A phenylalanine stands out among the lysines, alanines and polar residues of this site on the autoinducer 2-degrading protein LsrG from Alphaproteobacteria. It lies at one end of a helical stretch, from which the site continues through a loop to a strand. The binder is a nanobody. All structures and outcomes described here come from computational predictions of the interface, and none has been measured.

Target sequence: MFVVTVEVVLKEDVIEELRSAFLAMDKASAEEAGCIKYVSSADVHDPRIIRIYEEWESMDALTLHFKTPHMTEFQKVFASVEASSMQAKVYEISRELPFPN

Starting nanobody: QVQLVESGGGSVQAGGSLRLSCAASGSISSFYLVAWFRQAPGKGREGVAVIFNGVAYDDAVKGRFTISQDNAKNTLYLQMNSLKPEDTAMYYCAARTAYYDEDTGTLYIPDPYWGQGTQVTVSS

Predicted starting complex, target first:
């Protein structure tokens, strides 16, 4: 299992203009084979910061995700906004542990 | 540092064609994405076309405009056919790079690079 974390930092608080694009991307991505979870969230302290949390069954599934038509459409929307930056990281999960109690 | 220089703009009558070019200082095949934007007077900058593994177009230009790239010439193109007065705008080339920090395992995609723009004017 693989976890992907994405952080997008916008120059302006324009999340309302982007909301429909994030909703469409999240929905389409969640329907992909090998996608376990795909959720976009705004930071509670700074609405210019958007985080995407993803869980994937395999690196092959994640690689195919970047070749989907809905990914290309999403990149078109981001290309139209003067966003500041984006960072992404992939973790391979060795095991799931019980939550401490 | 990436530099982008647009050319090929001009004046044309409605129904005409223009081909825009964007010369890049770096290897265009290594960019994360490349795109064309436009900005009409009094409006925000809008995405026209993007290349990111596939191609996507703004609905207003789909079927009339074609984005392409020539990796050997490090040049991005926008072929504009069946031009309309509402296509009048300043057209900008844009690109995003990416780099991988092997120490942290993080992919960074900085702010886009922009050209200075080329004017397209379509008269009725």
């Amino acid at each position: 299992m693989f976890v992907v974390t994405v952080e997008v930092v916008l120059k302006e608080d324009v999340i309302e203009e982007l909301r429909s694009a994030f909703l469409a991307m999240d929905k389409a991505s969640a329907e992909e084979a090998g996608c376990i979870k795909y959720v976009s969230s705004a930071d509670v302290h700074d609405p210019r910061i958007i985080r995407i949390y993803e869980e994937w069954e395999s690196m092959d599934a994640l690689t195919l995700h970047f070749k989907t038509p809905h990914m290309t459409e999403f990149q078109k929307v981001f290309a139209s906004v003067e966003a500041s930056s984006m960072q992404a990281k992939v973790y391979e999960i060795s095991r799931e542990l019980p939550f401490p109690n | 540092q990436v530099q982008l220089v647009e050319s090929g703009g001009g004046s044309v009558q409605a129904g005409g064609s223009l081909r825009l070019s964007c010369a890049a200082s770096g290897s265009i095949s290594s960019f994360y994405l490349v795109a064309w934007f436009r900005q009409a007077p009094g409006k925000g900058r809008e995405g026209v076309a993007v290349i990111f593994n596939g191609v996507a177009y703004d609905d207003a230009v789909k079927g009339r405009f074609t984005i392409s790239q020539d990796n050997a010439k490090n040049t991005l193109y926008l072929q504009m056919n069946s031009l309309k007065p509402e296509d009048t705008a300043m057209y900008y080339c844009a690109a995003r790079t990416a780099y991988y920090d092997e120490d942290t395992g993080t992919l960074y995609i900085p702010d886009p690079y922009w050209g200075q723009g080329t004017q397209v004017t379509v008269s009725s």

Numbering is sequential along each chain, with no antibody scheme applied. At the start, the nanobody's CDR1 and CDR2 face the helical stretch, where its Phe52 meets that phenylalanine, target Phe66. CDR3 follows the strand, with binder Leu107 and Ile109 forming backbone hydrogen bonds to target Ala88 and Met86. Each trial mutates the working design, the best found so far, and is compared with it.

Trial 1, A56T/Y108R, is predicted to impair binding. In CDR2, Ala56 fits against target Thr72, Glu73 and Lys76, whereas the branched threonine retains only Lys76. In CDR3, Arg108 replaces tyrosine's packing on target Gln87 with a hydrogen bond. Binder Phe52 also loses target Phe66, so the new bond may not repay the lost packing.

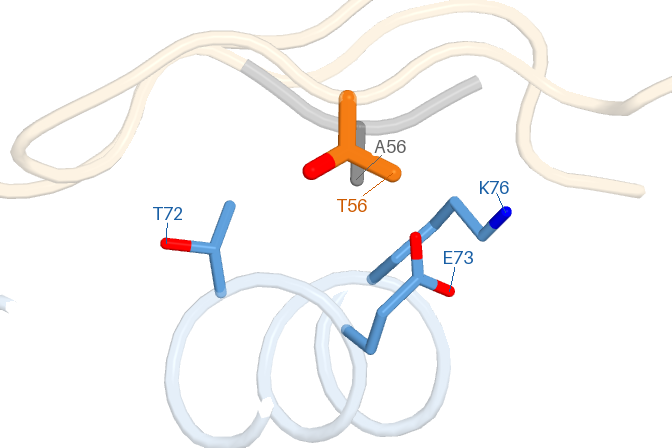
A56T is shown with the old side chain in gray, the new one in orange, and target Thr72, Glu73 and Lys76 in blue. Here and below, any dashes link polar atoms that lie close in one sampled model; the text goes by what most predictions agree on, which may be fewer bonds.

In trial 2, V50L/T106V/Y108I is also predicted to impair binding. Leu50 in CDR2 extends valine's contact with target Lys76 to Thr72 and Gln75. Along the strand, binder Val106 settles against target Gln87 and Lys89, while Ile108 stays on Gln87. However, binder Tyr32 loses its hydrogen bond to target Gln75, and Ala56 leaves target Glu73. Added local packing can come with losses nearby.

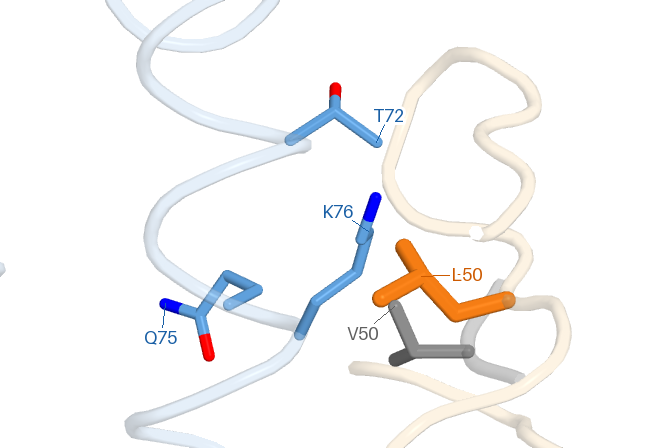
V50L is shown beside target Thr72, Gln75 and Lys76.

Trial 3 combines N53K/R96K/D111R and is predicted to impair binding. Binder Lys53 lies against target Phe66 and Lys67 but lacks asparagine's hydrogen bond to the Phe66 backbone. In CDR3, position 96 remains at the margin of contact, and Arg111 gives up aspartate's salt bridge to target Lys11 and its bond to the Ser85 backbone. With polar contacts lost in both loops, no single mutation can be blamed.

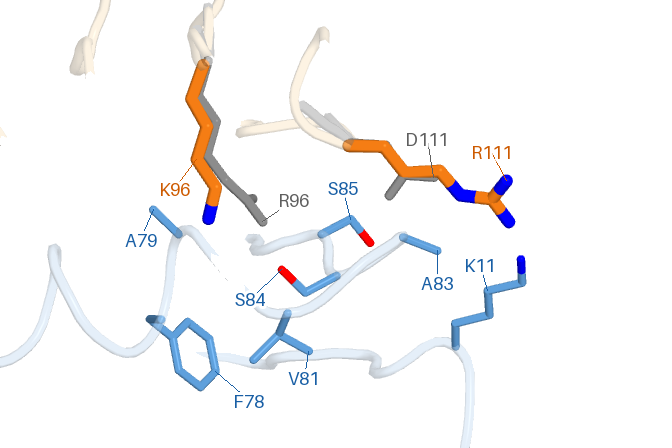
D111R and R96K appear with target residues including Lys11, Phe78, Ala83 and Ser85.

For trial 4, A56K/D111Y/P112V, the prediction is greatly impaired binding. Binder Lys56 keeps alanine's helical partners, and Val112, like the proline before it, only grazes the target. Tyr111 loses the salt bridge to target Lys11 and finds no lasting substitute, while the backbone hydrogen bond between binder Tyr57 and target Lys76 disappears.

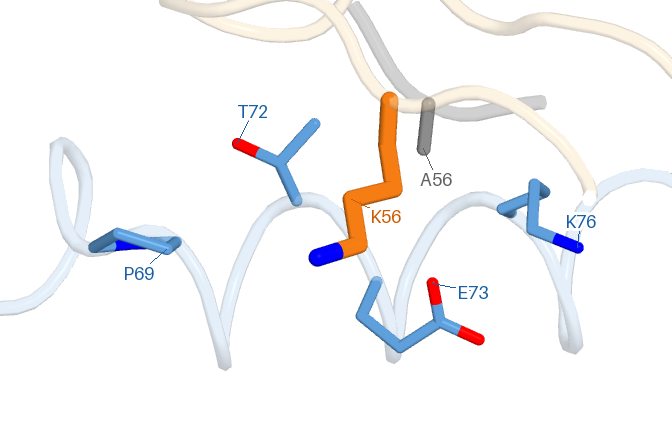
A56K is shown with target Pro69, Thr72, Glu73 and Lys76.

The CDR2 pair N53L/G54D, in trial 5, is predicted to impair binding. Leucine can rest on target Phe66 but has no side-chain amide to bond to its backbone. Asp54, like glycine, hardly reaches target Thr72. Binder Phe52 also loses its backbone bond with Thr72, which suggests that the loop sits less well.

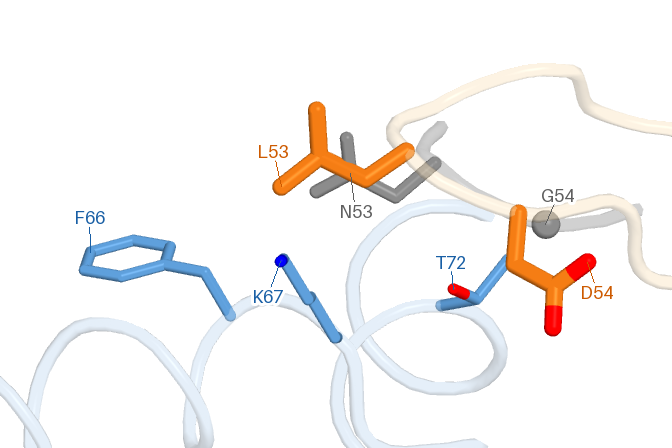
N53L and G54D appear beside target Phe66, Lys67 and Thr72.

Trial 6 introduces L33I/A35R/T104I, which is predicted to impair binding severely. In the working design, binder Leu33 lies against target Gln75 and Ala79, Ala35 is near Ala79, and Thr104 has a backbone hydrogen bond with target Lys89. The variant cannot be placed reliably, so its contacts are unknown. Crowding by the long arginine is one possible cause.

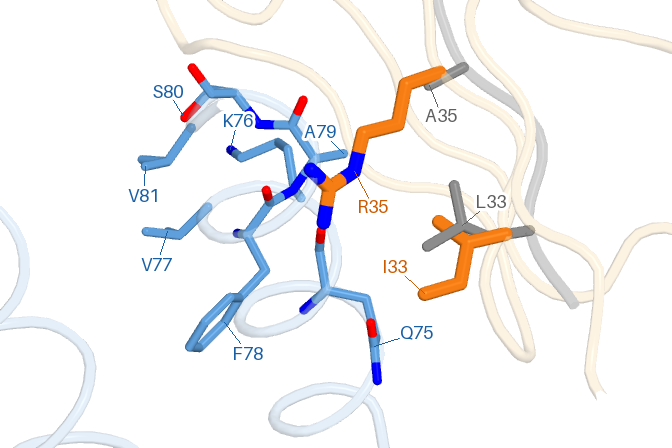
A35R and L33I are overlaid on the working design's pose, beside target Gln75 through Val81.

In trial 7, L33D/F52Y/Y57L is predicted to impair binding. Asp33 puts a charge in place of CDR1's hydrophobic contact and disengages from the target. Binder Tyr52 keeps target Gln75 but loses Phe66 and Met71, nonpolar partners that may suit a ring without a hydroxyl. Binder Leu57 gains packing on target Gln75 and Lys76, and Asp59 a salt bridge to that lysine, apparently without making up the difference.

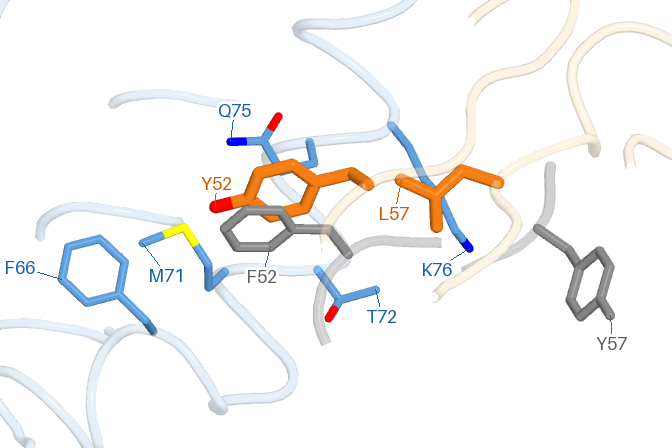
F52Y and Y57L are shown with target Phe66, Met71, Thr72, Gln75 and Lys76.

Trial 8, Y32F/G105S, is predicted to improve binding. The mutated residues do not readily explain this: Phe32 in CDR1 loses tyrosine's hydrogen bond to target Gln75, and Ser105 in CDR3 only skims the strand, as glycine did. The gains lie elsewhere, perhaps through a small resettling of the loops. Binder Val50 reaches target Gln75, Arg96 bonds to the backbone of target Ala79, and Thr106 meets target Lys89. This variant replaces the starting nanobody as the working design.

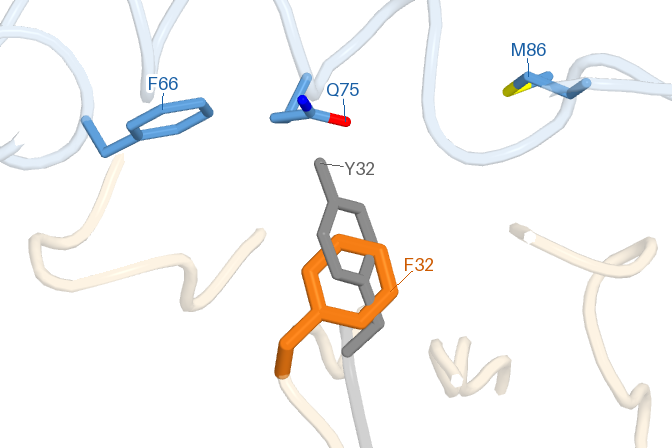
Y32F appears with target Phe66, Gln75 and Met86.

With R96N/S105G, trial 9 is predicted to impair binding sharply. Binder Arg96 donates hydrogen bonds to the backbone of target Phe78, Ala79 and Val81, where the helix gives way to the loop. The shorter asparagine makes no stable contact. Position 105 remains peripheral on returning to glycine, so the loss of arginine's reach is the likelier cause, although it is not tested alone.

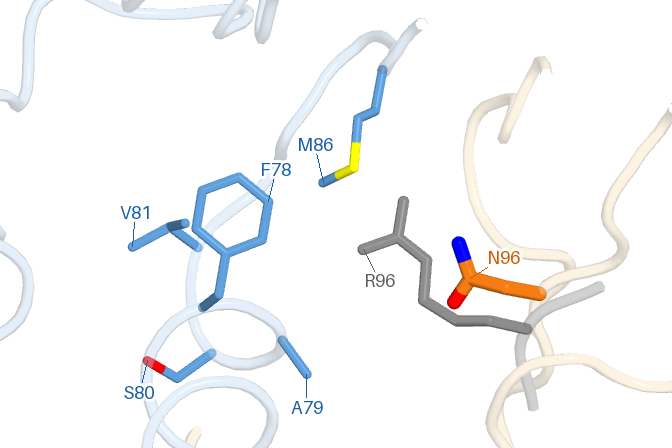
R96N is shown with target Phe78, Ala79, Ser80, Val81 and Met86.

Trial 10 makes D58W/D111K and is predicted to leave binding about the same. Binder Trp58 gains packing against target Lys76. Lys111 loses the salt bridge to target Lys11, but also removes a negative charge that lay close to target Glu82. These effects may offset one another, and the salt bridge appears dispensable in this combination. Neither mutation is carried forward.

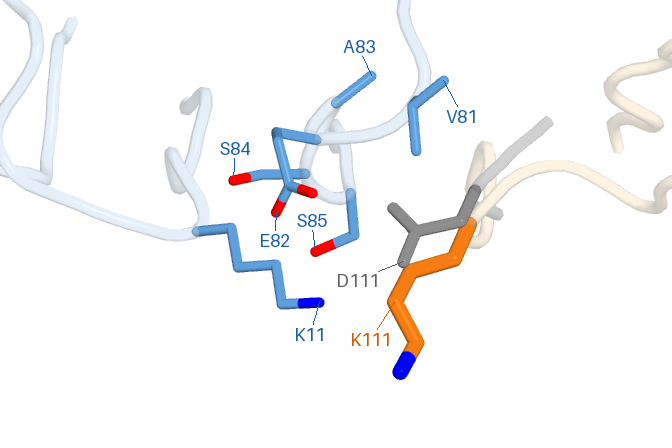
D111K appears beside target Lys11 and Val81 through Ser85.

A large impairment of binding is predicted for N53L/T104Q in trial 11. Binder Gln104 preserves the backbone bond with target Lys89. Leu53 again trades the hydrogen bond to target Phe66 for packing, and here it also loses Lys67. Nearby, binder Ala56 leaves target Glu73 and Lys76, pointing to a disturbed CDR2 as in trial 5.

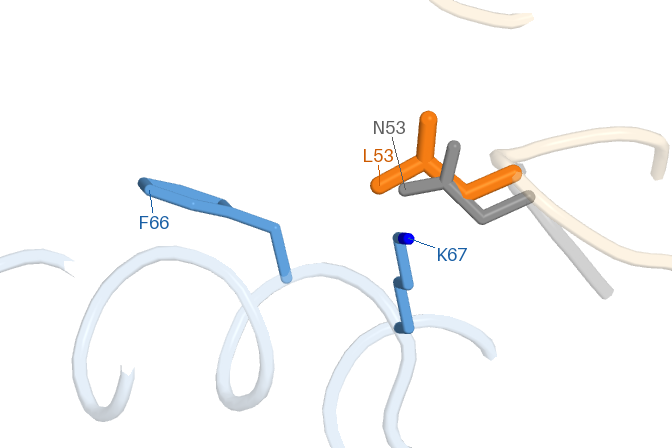
N53L is shown beside target Phe66 and Lys67.

In trial 12, Y57K/P112Y is predicted to impair binding greatly. Binder Lys57 lies along target Thr72, Glu73 and Lys76 but lacks the earlier backbone bond with Lys76. In CDR3, Pro112 rests on target Ser80 and Glu82, whereas tyrosine contacts Ala79. Binder Leu33 loses that alanine and framework Phe37 loses target Ser80, so the larger ring may be displacing its neighbors.

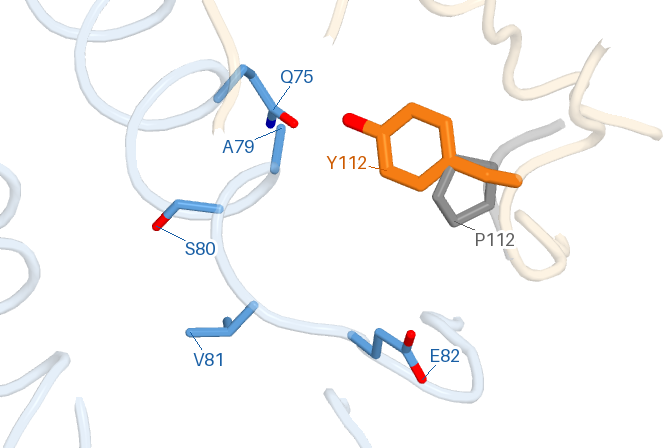
P112Y appears with target Gln75 and Ala79 through Glu82.

Trial 13 alters CDR2 with N53S/G54W/A56P and is predicted to improve binding. Ser53 gives up target Phe66 and Lys67, and Pro56 leaves alanine's helical contacts, but Trp54 now lays its broad ring against Phe66. The framework also engages target Lys76, through packing by Phe37 and backbone hydrogen bonds from Gly47 and Val48. These gains seem to outweigh losses that include the backbone bonds of binder Phe52 and Tyr57. All three mutations enter the working design.

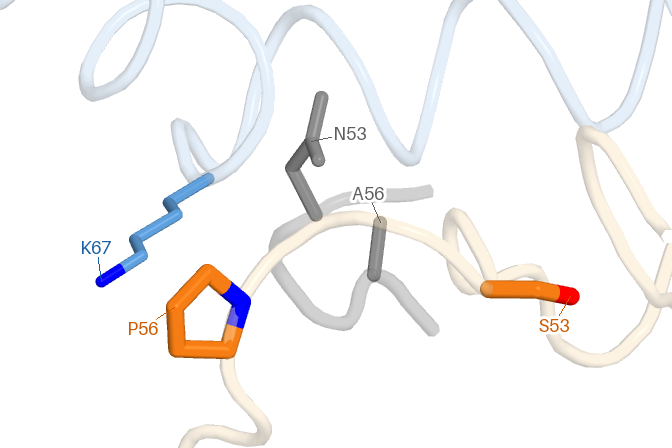
A56P and N53S are shown near target Lys67, with the previous binder overlaid on the new pose.

Trial 14, W54G/Y108L/P112V, is predicted to impair binding severely. Binder Leu108 still contacts target Gln87, but Gly54 has no side chain to offer target Phe66, and Val112 loses proline's contact with target Ser80. Framework Phe37 and Gly47 also release target Lys76, undoing much of the arrangement gained in trial 13.

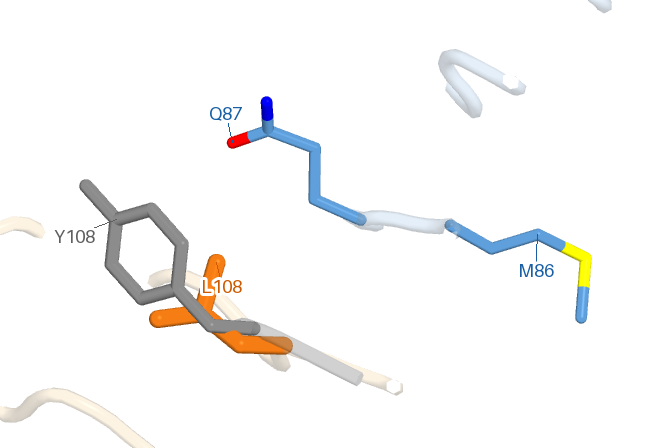
Y108L is shown beside target Met86 and Gln87.

For L33F/R96Q/Y108G in trial 15, binding is predicted to be greatly impaired. The mutations enlarge the leucine facing target Gln75 and Ala79, shorten the arginine bonded to the backbone of target Ala79 and Val81, and remove the ring lying on target Gln87. No dependable model of the complex emerges, so contacts cannot show which matters most.

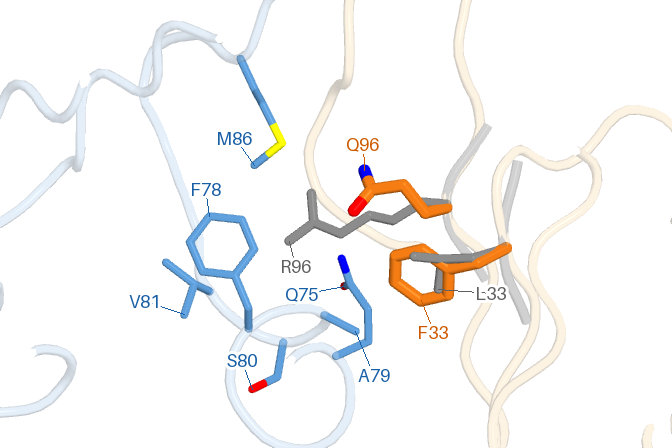
R96Q and L33F are overlaid on the working design's pose, near target residues including Gln75, Ala79 and Val81.

Trial 16 brings S30D/W54G/D111S, predicted to impair binding strongly. Position 30 in CDR1 has no lasting contact before or after. Binder Ser111 retains the hydrogen bond to the backbone of target Ala83 but cannot form a salt bridge with Lys11. Removing Trp54 again leaves that position without target Phe66, and framework Phe37 and Gly47 again part from target Lys76.

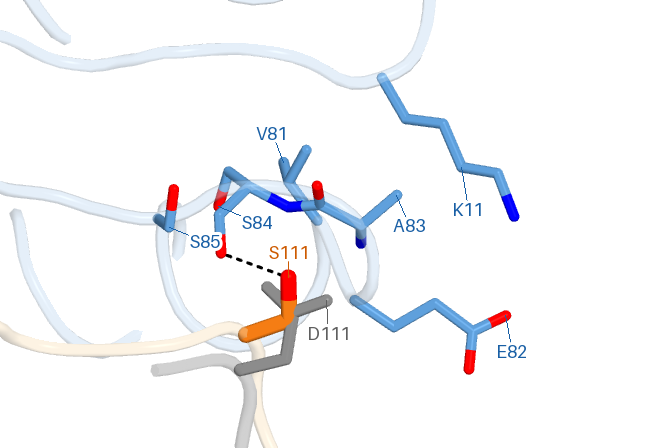
D111S appears with target Lys11 and Val81 through Ser85.

In trial 17, V50N/I109V/D111Y is predicted to impair binding severely. A polar amide replaces the valine lying against target Gln75 and Lys76, the side chain on target Met86 shrinks, and the charge paired with target Lys11 is removed. Any of these could contribute, but the variant's placement is too uncertain to tell.

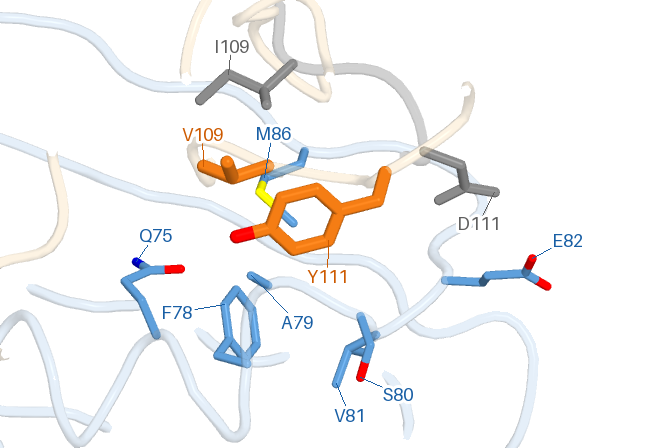
D111Y and I109V are overlaid on the working design's pose, with target residues including Phe78, Glu82 and Met86.

The combination L33G/W54R/L107Y, in trial 18, is predicted to impair binding greatly. Binder Tyr107 keeps the backbone pairing with target Ala88 and adds packing on Met86. On the helical side, neither Gly33 nor Arg54 holds the contacts of the hydrophobic residue it replaces. The nanobody shifts, and its framework loses the packing and hydrogen bonds at target Lys76.

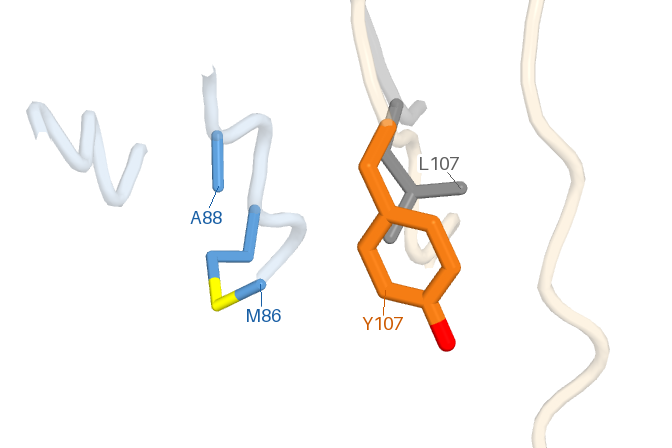
L107Y is shown beside target Met86 and Ala88.

Trial 19, W54G/I109V, is predicted to impair binding sharply. Binder Val109 preserves both the backbone pairing and the packing with target Met86, while Gly54 loses target Phe66. The nanobody moves, and its Gly47 and Val48 no longer bond to target Lys76. Every variant that removes Trp54 fares much worse and loses the Gly47 bond, suggesting that the ring helps seat the framework, though it is never mutated alone.

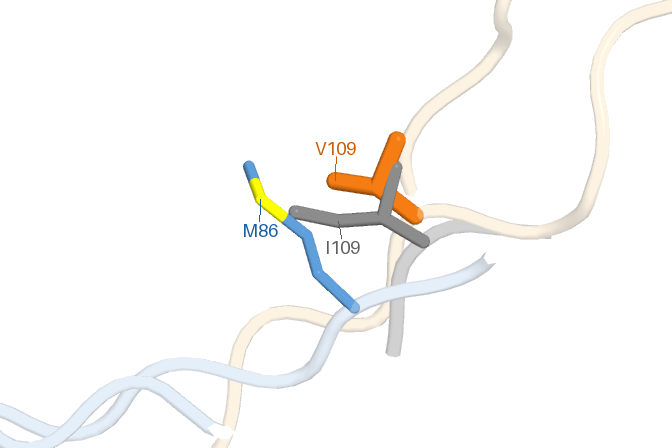
I109V is shown against target Met86.

The best design overall is that of trial 13, which carries Y32F/N53S/G54W/A56P/G105S. Its interface is modelled with confidence, and it is predicted to bind better than the starting nanobody.

Final sequence: QVQLVESGGGSVQAGGSLRLSCAASGSISSFFLVAWFRQAPGKGREGVAVIFSWVPYDDAVKGRFTISQDNAKNTLYLQMNSLKPEDTAMYYCAARTAYYDEDTSTLYIPDPYWGQGTQVTVSS

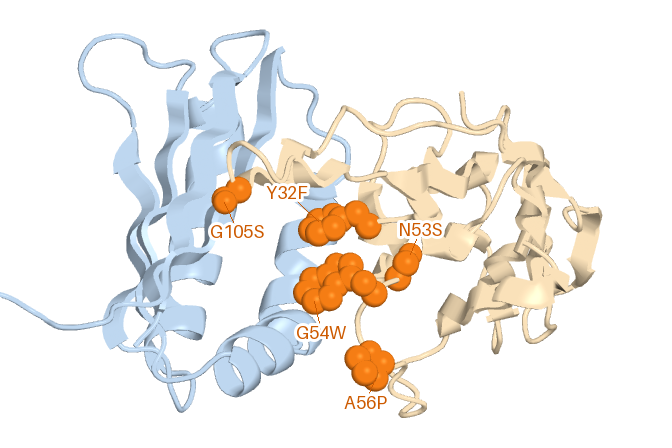
The whole final complex is shown with the target in pale blue, the binder in pale orange, and side chains that differ from the start as orange spheres.

On this target's helical stretch, the predictions favor aromatic and hydrophobic cover. Binder Phe52 and Trp54 meet target Phe66, in a loop that also carries Ser53 and Pro56. Moderately sized nonpolar residues, binder Leu33 and Val50, lie against target Gln75 and its neighbors, while framework Phe37, Gly47 and Val48 hold target Lys76.

At the target's loop and strand, they favor a long hydrogen-bond donor, binder Arg96, for the backbone of target Ala79 and Val81, and a compact Pro112 beside target Ser80. Binder positions 107 and 109 pair with the strand through their backbones, and that pairing can survive a change of side chain. Binder Asp111 complements target Lys11, although nearby target Glu82 may limit its value.

The predictions argue against removing the ring at binder position 54, shortening Arg96, or replacing Leu33 or Pro112, with the caution that each was tested alongside other mutations. They also disfavor gaining a local contact at the expense of the way CDR2 and the framework sit on the helical stretch.